# Side-chain replacements in a minibinder against serine acetyltransferase

The starting design is a 65-residue minibinder whose two helices, joined by a loop, lie against a largely helical surface of serine acetyltransferase from Pseudobutyrivibrio.

Target sequence: MTKQEYKALLRADYLRYSTDTSLIGRIKTKKMKPGYEWSCWYRKLCYQNSHKYLKPLAFFTRLKFHKVSVKYGIDIPSHIPQIGAGFLIEHFSCIVIHTDAVIGKNVTIHQGIVIGTNDKGVPVIEDDVNIGAGAAVIGPITVGKGAIIGANAVVTHDVPPNAIVAGNPAKVLRTR

Starting binder: SEKEKARSQLEDELEELQEYQRIYQRLRREGEFEEEDPGLVERELQFIAVFIRVVRAMLAEIERQ

Modelled complex:
């Protein structure tokens, strides 16, 4: 990961939380928006781990990442392969994402969500997906681009692109 | 060379940390965040100082080699 790629990821994530381009505004957002703070430490850790001469520094970054994760209840492993640009954690707490999950660009998650395995595989979350508060997305399924998963939905089957799903088990309400 | 690449990466990190240090020193002078979280700026400055010390030690080790 190059320095420019790292900075681009940070900017893409930031723009999901604020449009204030001032340095003070960016610092304030990092300290007042737990999801953005988590993303900052996640992206920095990914960057440092990609450079062998920065790996000793990554040890200290991982300690801070762990503290932030525990403090805000954002249980997403730091070694999750790649989360796409523009990751938005709307609110926080009680978030669990399996390390093998694939998360695309501009994905929104909310408090209380689970993205997990059923022992046959883990979900793929495509770009622009919005996962409502308390939803569970389980197993080797694909949530199609632009889909909206309703609050407290239990999703165990593929979701078509741009579909709105709700309920337990989740069913398609409509397509946008 | 490997030594020059290592030095360059660490110097870039040090410069970034020093910029954050200057920013937080300004925030301290201005009293930012004192109502929201007293002591936040001091804790951040202490954290930055630890990272600066680690990077400087790594640079010194490279220069000895």
């Amino acid at each position: 990961m190059t320095k420019q790629e790292y900075k681009a990821l940070l900017r893409a994530d930031y723009l999901r939380y604020s449009t204030d381009t001032s340095l003070i505004g960016r610092i304030k957002t990092k300290k007042m928006k737990p999801g953005y703070e988590w993303s900052c430490w996640y992206r920095k850790l990914c960057y440092q781990n990609s450079h062998k001469y920065l790996k000793p520094l990554a040890f200290f970054t991982r300690l801070k990442f762990h503290k932030v994760s525990v403090k805000y209840g954002i249980d997403i492993p730091s070694h999750i392969p790649q989360i796409g640009a523009g990751f938005l954690i709307e609110h926080f707490s009680c978030i669990v994402i399996h390390t093998d999950a694939v998360i695309g660009k501009n994905v929104t998650i909310h408090q209380g969500i689970v993205i997990g395995t059923n022992d046959k595989g883990v979900p793929v979350i495509e770009d622009d997906v919005n996962i409502g508060a308390g939803a569970a997305v389980i197993g080797p399924i694909t949530v199609g681009k632009g889909a909206i998963i309703g609050a407290n939905a239990v999703v165990t089957h593929d979701v078509p692109p741009n579909a709105i799903v709700a309920g337990n088990p989740a069913k398609v309400l409509r397509t946008r | 060379s490997e030594k020059e690449k290592a030095r360059s990466q660490l110097e870039d990190e040090l410069e970034e940390l020093q910029e954050y240090q200057r920013i937080y020193q300004r925030l301290r002078r201005e009293g930012e965040f004192e109502e929201e979280d007293p002591g936040l700026v001091e804790r951040e400055l202490q954290f930055i100082a630890v990272f600066i010390r680690v990077v400087r030690a790594m640079l010194a080790e490279i220069e000895r080699q």

Structures and binding outcomes alike are computed rather than measured, with a model scoring each interface.

Binder helix 1 runs from target H51, K52 and Y53, past target K3, to a hydrophobic patch at target L23, I24 and I27. Helix 2 rests on target K31, W41, P56, L57, F60 and K64. Each candidate is made from the baseline, the best design so far, and compared with it.

## 1. I23→F

I23→F is predicted to weaken binding and is dropped. The ring keeps the contact with target L23 and adds target I27, while target K31 switches its salt bridge from binder E44 to D37. The extra bulk may shift the binder unfavorably.

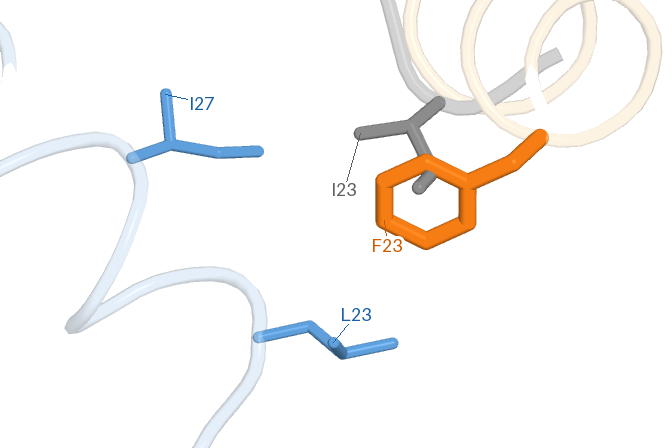
I23→F beside target L23 and I27, with the old side chain gray, the new one orange and target residues blue. Each close-up shows one of several predicted models, with close polar atoms joined by dashes; the text follows the consensus of the predictions, so the two can differ.

## 2. V50→F

With V50→F, the candidate is predicted to bind better and becomes the baseline. Valine has no consistent target partner, whereas phenylalanine reaches target F60. Pairing the rings plausibly buries more nonpolar surface.

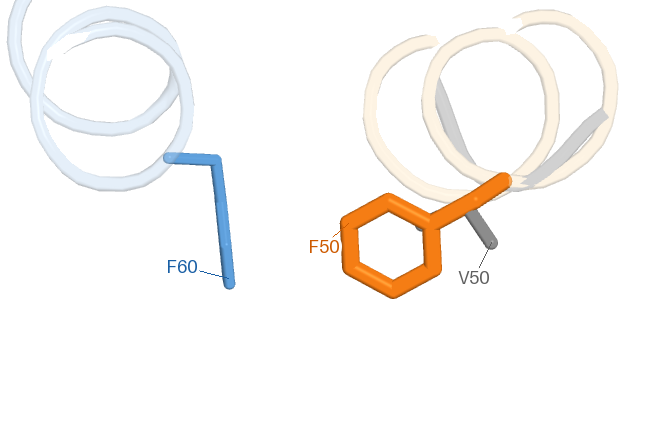
V50→F beside target F60.

## 3. V54→E

V54→E leaves predicted binding about the same and is not kept. Glutamate lies against target F60 as valine does, presumably through its nonpolar stem, with the charge left free to face water.

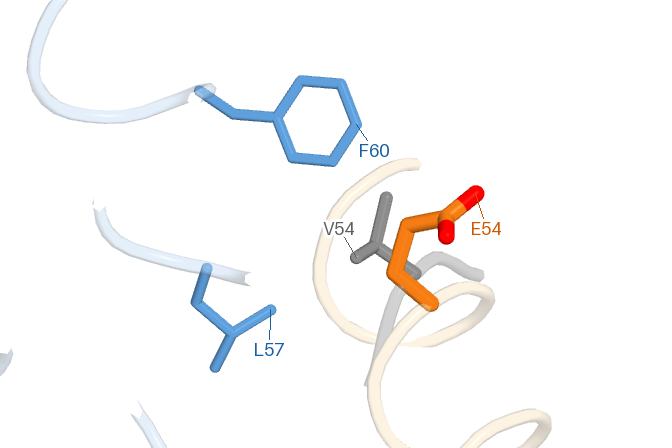
V54→E with target L57 and F60.

## 4. F47→E

The F47→E candidate is superior by the score and is carried forward. Phenylalanine rests against target W41 and K64; glutamate retains the W41 contact and forms a salt bridge with K64. Charge pairing likely suits this lysine better, even though binder E44 loses hold of target K31.

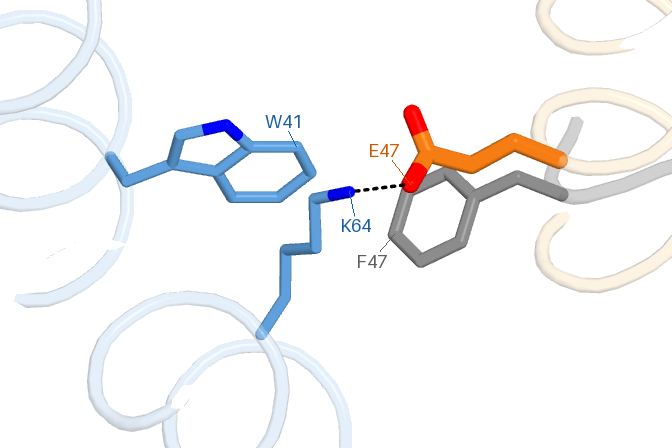
F47→E with target W41 and K64.

## 5. A6→F, Q9→I, E16→Q and F51→T

Together, A6→F, Q9→I, E16→Q and F51→T are predicted to weaken binding greatly, so the baseline stands. Binder F51 nestles among target W41, L57, F60 and T61, while threonine only grazes L57. Binder Q16 exchanges salt bridges to target K3 and K7 for a hydrogen bond and packing with K3. Binder I9 gives up target H51 for Y53 and L54, and F6 stays on Y53. Lost burial and charge pairing are plausible causes, but no replacement is isolated.

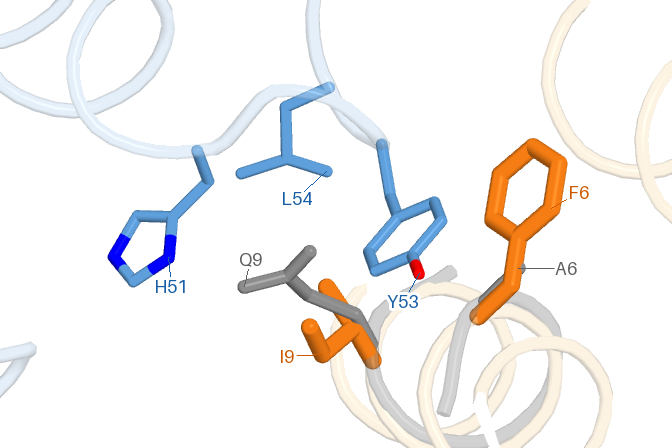
Q9→I and A6→F with target H51, Y53 and L54.

## 6. I23→G

I23→G is predicted to strengthen binding and joins the baseline. Isoleucine presses on target L23, whereas glycine merely skims target L23, I24 and I27. Elsewhere, binder E13 and E16 lose their salt bridges to target K3 and engage target Q48 and K44, respectively. Given the phenylalanine result, removing bulk may let the helix settle better, despite glycine's usual cost to helical stability.

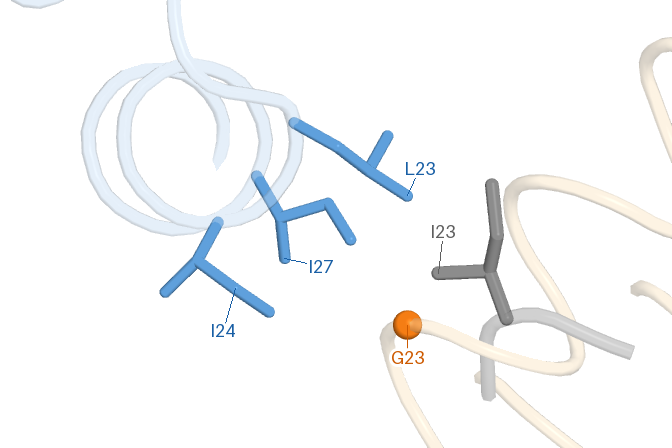
I23→G with target L23, I24 and I27.

## 7. E44→S

E44→S makes little difference to the score and is set aside. A hydrogen bond to target K31 replaces packing and a salt bridge. Relief of nearby like-charge repulsion may offset that loss.

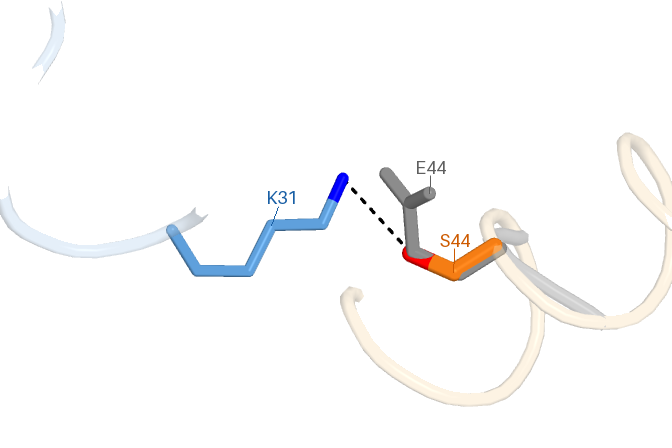
E44→S beside target K31.

## 8. E13→R

The E13→R candidate is predicted to bind far worse and is dropped. Glutamate forms a salt bridge with target K44, hydrogen-bonds to target Q48 and touches target L57. Arginine loses these interactions and brings a positive charge against K44, so repulsion probably compounds the loss.

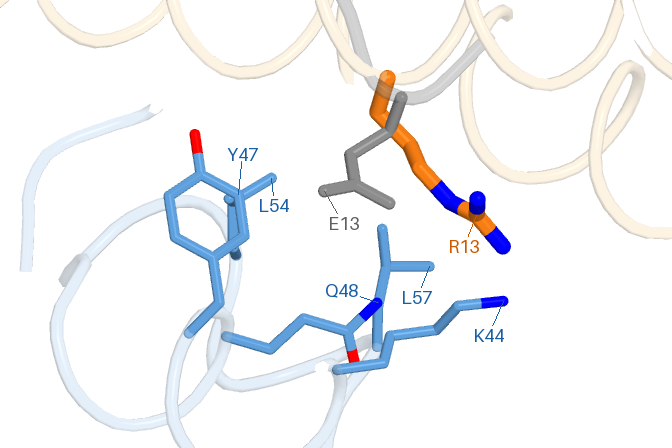
E13→R among target K44, Y47, Q48, L54 and L57.

## 9. L27→I

Predicted binding is essentially unchanged by L27→I, and leucine stays. Both isomers cover target I24 and I27, suggesting that this patch accepts either branching pattern.

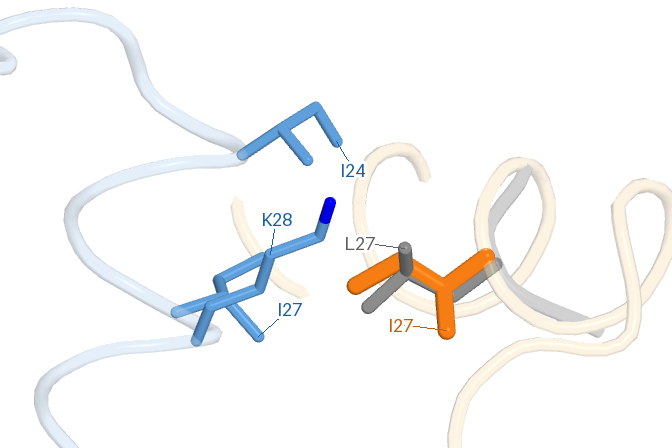
L27→I with target I24, I27 and K28.

## 10. A6→V, G23→Q, L27→Q and E44→M

Combining A6→V, G23→Q, L27→Q and E44→M gives a candidate far inferior by the score, and none is kept. The binder cannot be placed reliably, so there are no new contacts to explain the result. Restoring bulk at binder position 23 and making position 27 polar could disturb the fit against target I24 and I27, but this is conjecture.

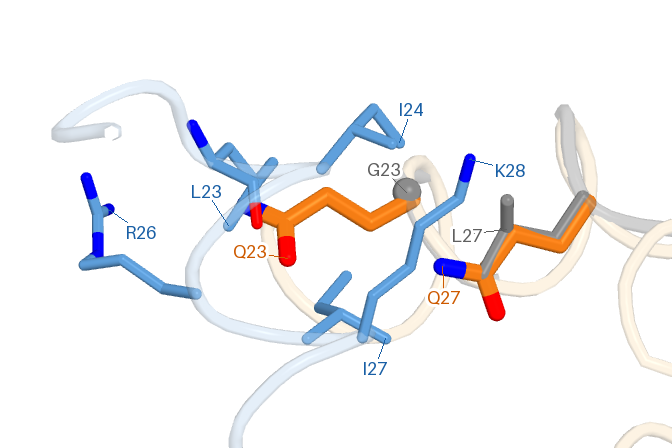
L27→Q and G23→Q laid onto the baseline's pose, with target L23, I24, R26, I27 and K28.

## 11. V54→I

V54→I scores about level with the baseline and is not adopted. Valine touches target L57 and F60 in this baseline, and isoleucine retains only F60. The added carbon appears to offer no useful burial.

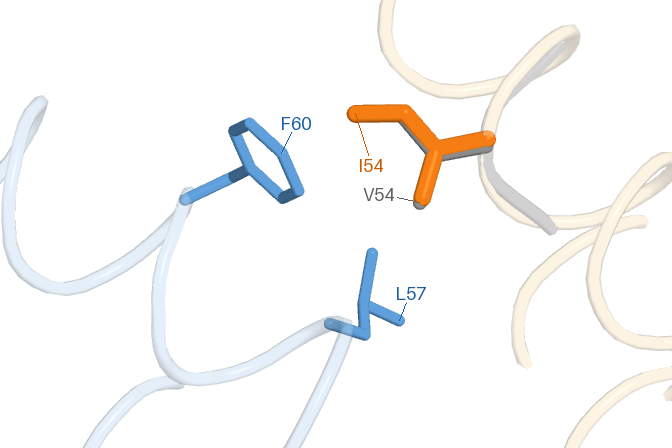
V54→I with target L57 and F60.

## 12. E19→Y

With E19→Y, the candidate is predicted to bind about as well, so glutamate remains. Tyrosine preserves the contact with target L23 and adds a hydrogen bond to target R26. That bond may do little more than replace one with water.

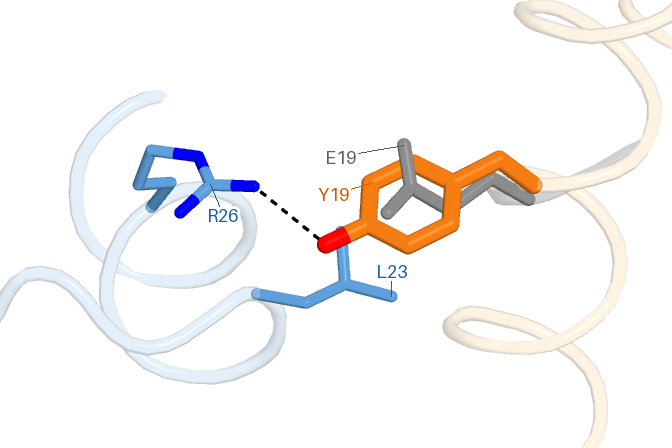
E19→Y with target L23 and R26.

## 13. Q9→L, L10→V, L40→Y and V54→L

Q9→L, L10→V, L40→Y and V54→L are jointly predicted to strengthen binding, and all four enter the baseline. Binder L9 loses the hydrogen bond to target H51 but adds target Y53 to its packing against H51 and L54. Binder V10 loosens the contact with target L54. Binder Y40 still meets target K31, and binder L54 still meets target L57 and F60. Binder Y20 also gains a hydrogen bond to target R26. Broader nonpolar contact at position 9 may help, although the credit belongs to the group.

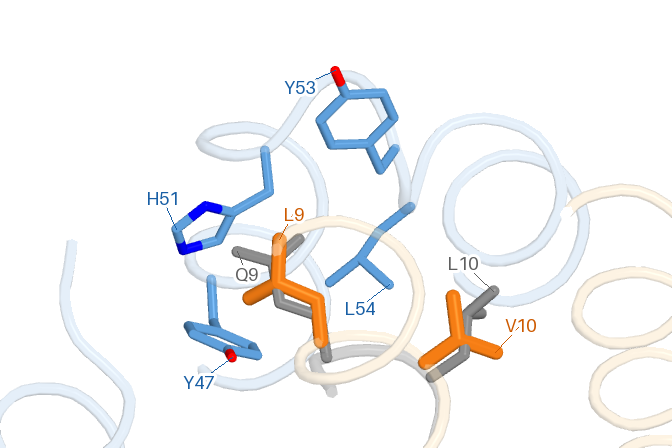
Q9→L and L10→V with target Y47, H51, Y53 and L54.

## 14. V10→I

V10→I has no clear effect on predicted binding and is not kept. Either side chain only brushes target Y53 and L54, suggesting a peripheral position.

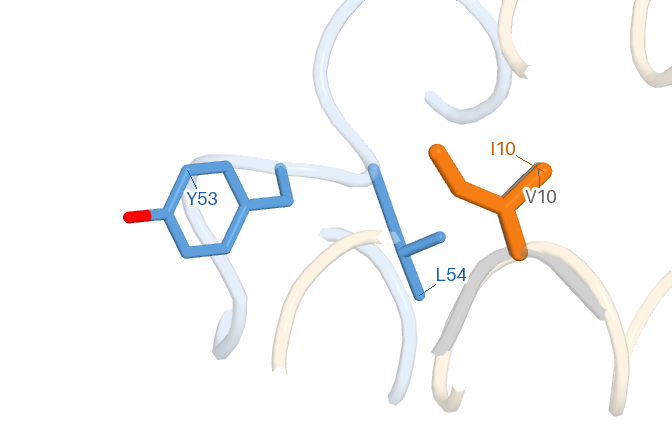
V10→I near target Y53 and L54.

## 15. L9→M, E13→A, Y40→I and E47→Y

The candidate carrying L9→M, E13→A, Y40→I and E47→Y is predicted to bind much worse and is dropped. Binder A13 loses the hydrogen bond to target Q48 and most of its packing. Binder Y47 touches target W41 and K64 but cannot form the salt bridge. Binder M9 loses target Y53, while I40 stays on target K31. The bridge from binder E16 to target K44 also disappears. Removing the two glutamates is a likely cause, consistent with the single replacements at those positions, though the contributions cannot be separated.

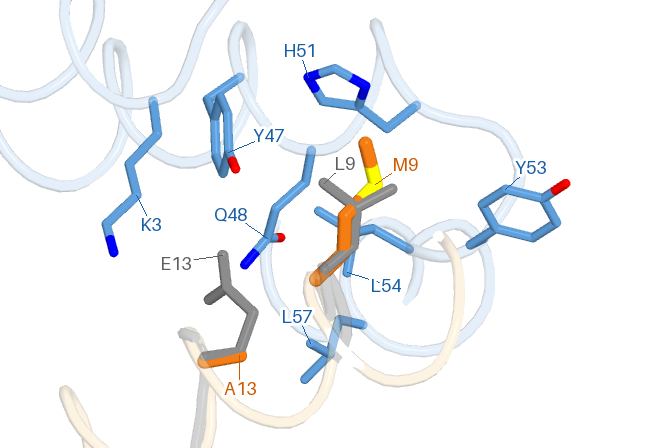
L9→M and E13→A with target residues including Q48, H51, Y53, L54 and L57.

## 16. L54→R

L54→R is roughly neutral by the score, and leucine is retained. Arginine keeps target F60 but loses target L57. As with glutamate here, a nonpolar stem seems sufficient, whatever charge it carries at the tip.

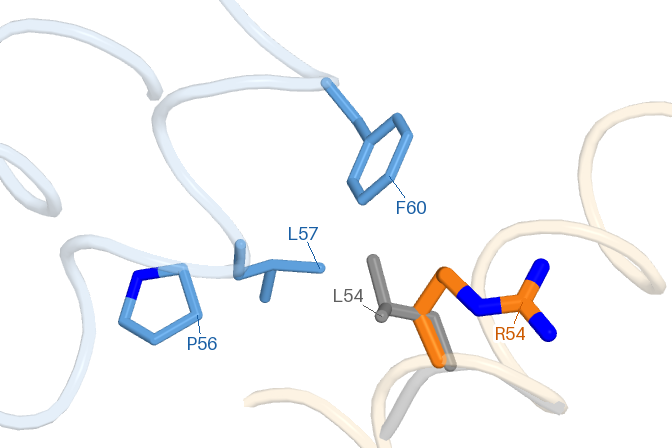
L54→R with target P56, L57 and F60.

## 17. F51→M

F51→M leaves predicted binding much as it is, so the baseline stands. Phenylalanine contacts target W41, L57 and F60, whereas methionine contacts only F60. The contacts do not explain why this loss is tolerated.

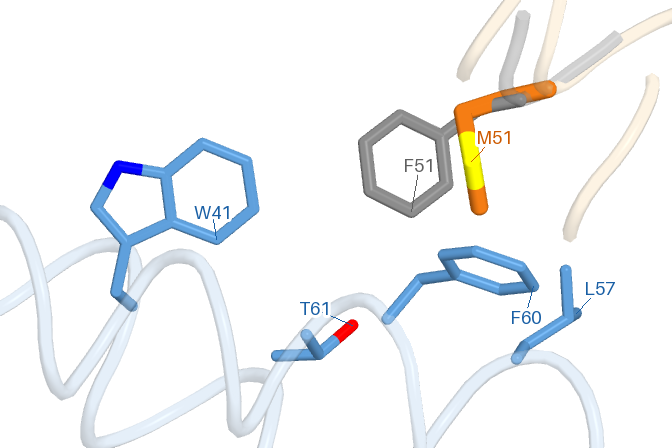
F51→M with target W41, L57, F60 and T61.

## The best design and what the target favors

Candidate 13 is the best overall, carrying Q9→L, L10→V, I23→G, L40→Y, F47→E, V50→F and V54→L. It is predicted to bind far better than the start, with a confidently modelled interface.

Final binder: SEKEKARSLVEDELEELQEYQRGYQRLRREGEFEEEDPGYVERELQEIAFFIRLVRAMLAEIERQ

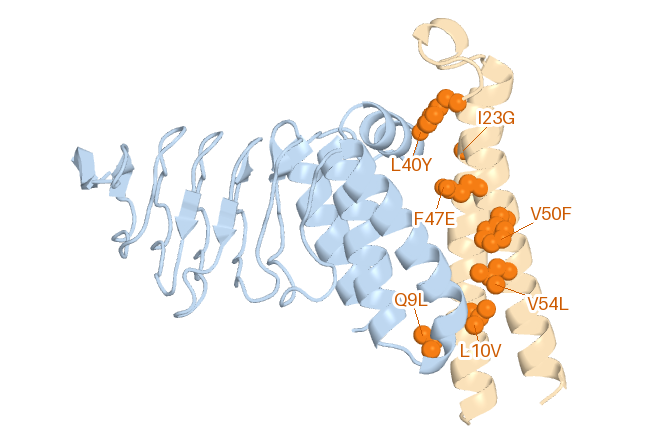
The final complex, with the target pale blue, the binder pale orange and side chains that differ from the start as orange spheres.

The predictions favor acidic side chains facing this target's lysines and neighboring polar groups: binder E47 at target K64, and binder E13 and E16 around target Q48 and K44. They also favor hydrophobic cover over target L57 and F60, with an aromatic ring at binder position 50 and a sizeable nonpolar residue, phenylalanine or methionine, at 51.

Against target L23, I24 and I27, the preferred arrangement is glycine at binder position 23 and leucine or isoleucine at 27. Binder L9 fits against target H51, Y53 and L54, though its support comes only from a combined change. Binder positions 10, 19, 44 and 54 tolerate the single replacements tried.

The predictions argue against positive charge at binder position 13, bulk at 23 and an aromatic ring in place of E47. Less directly, they also discourage polar residues at 27 and 51.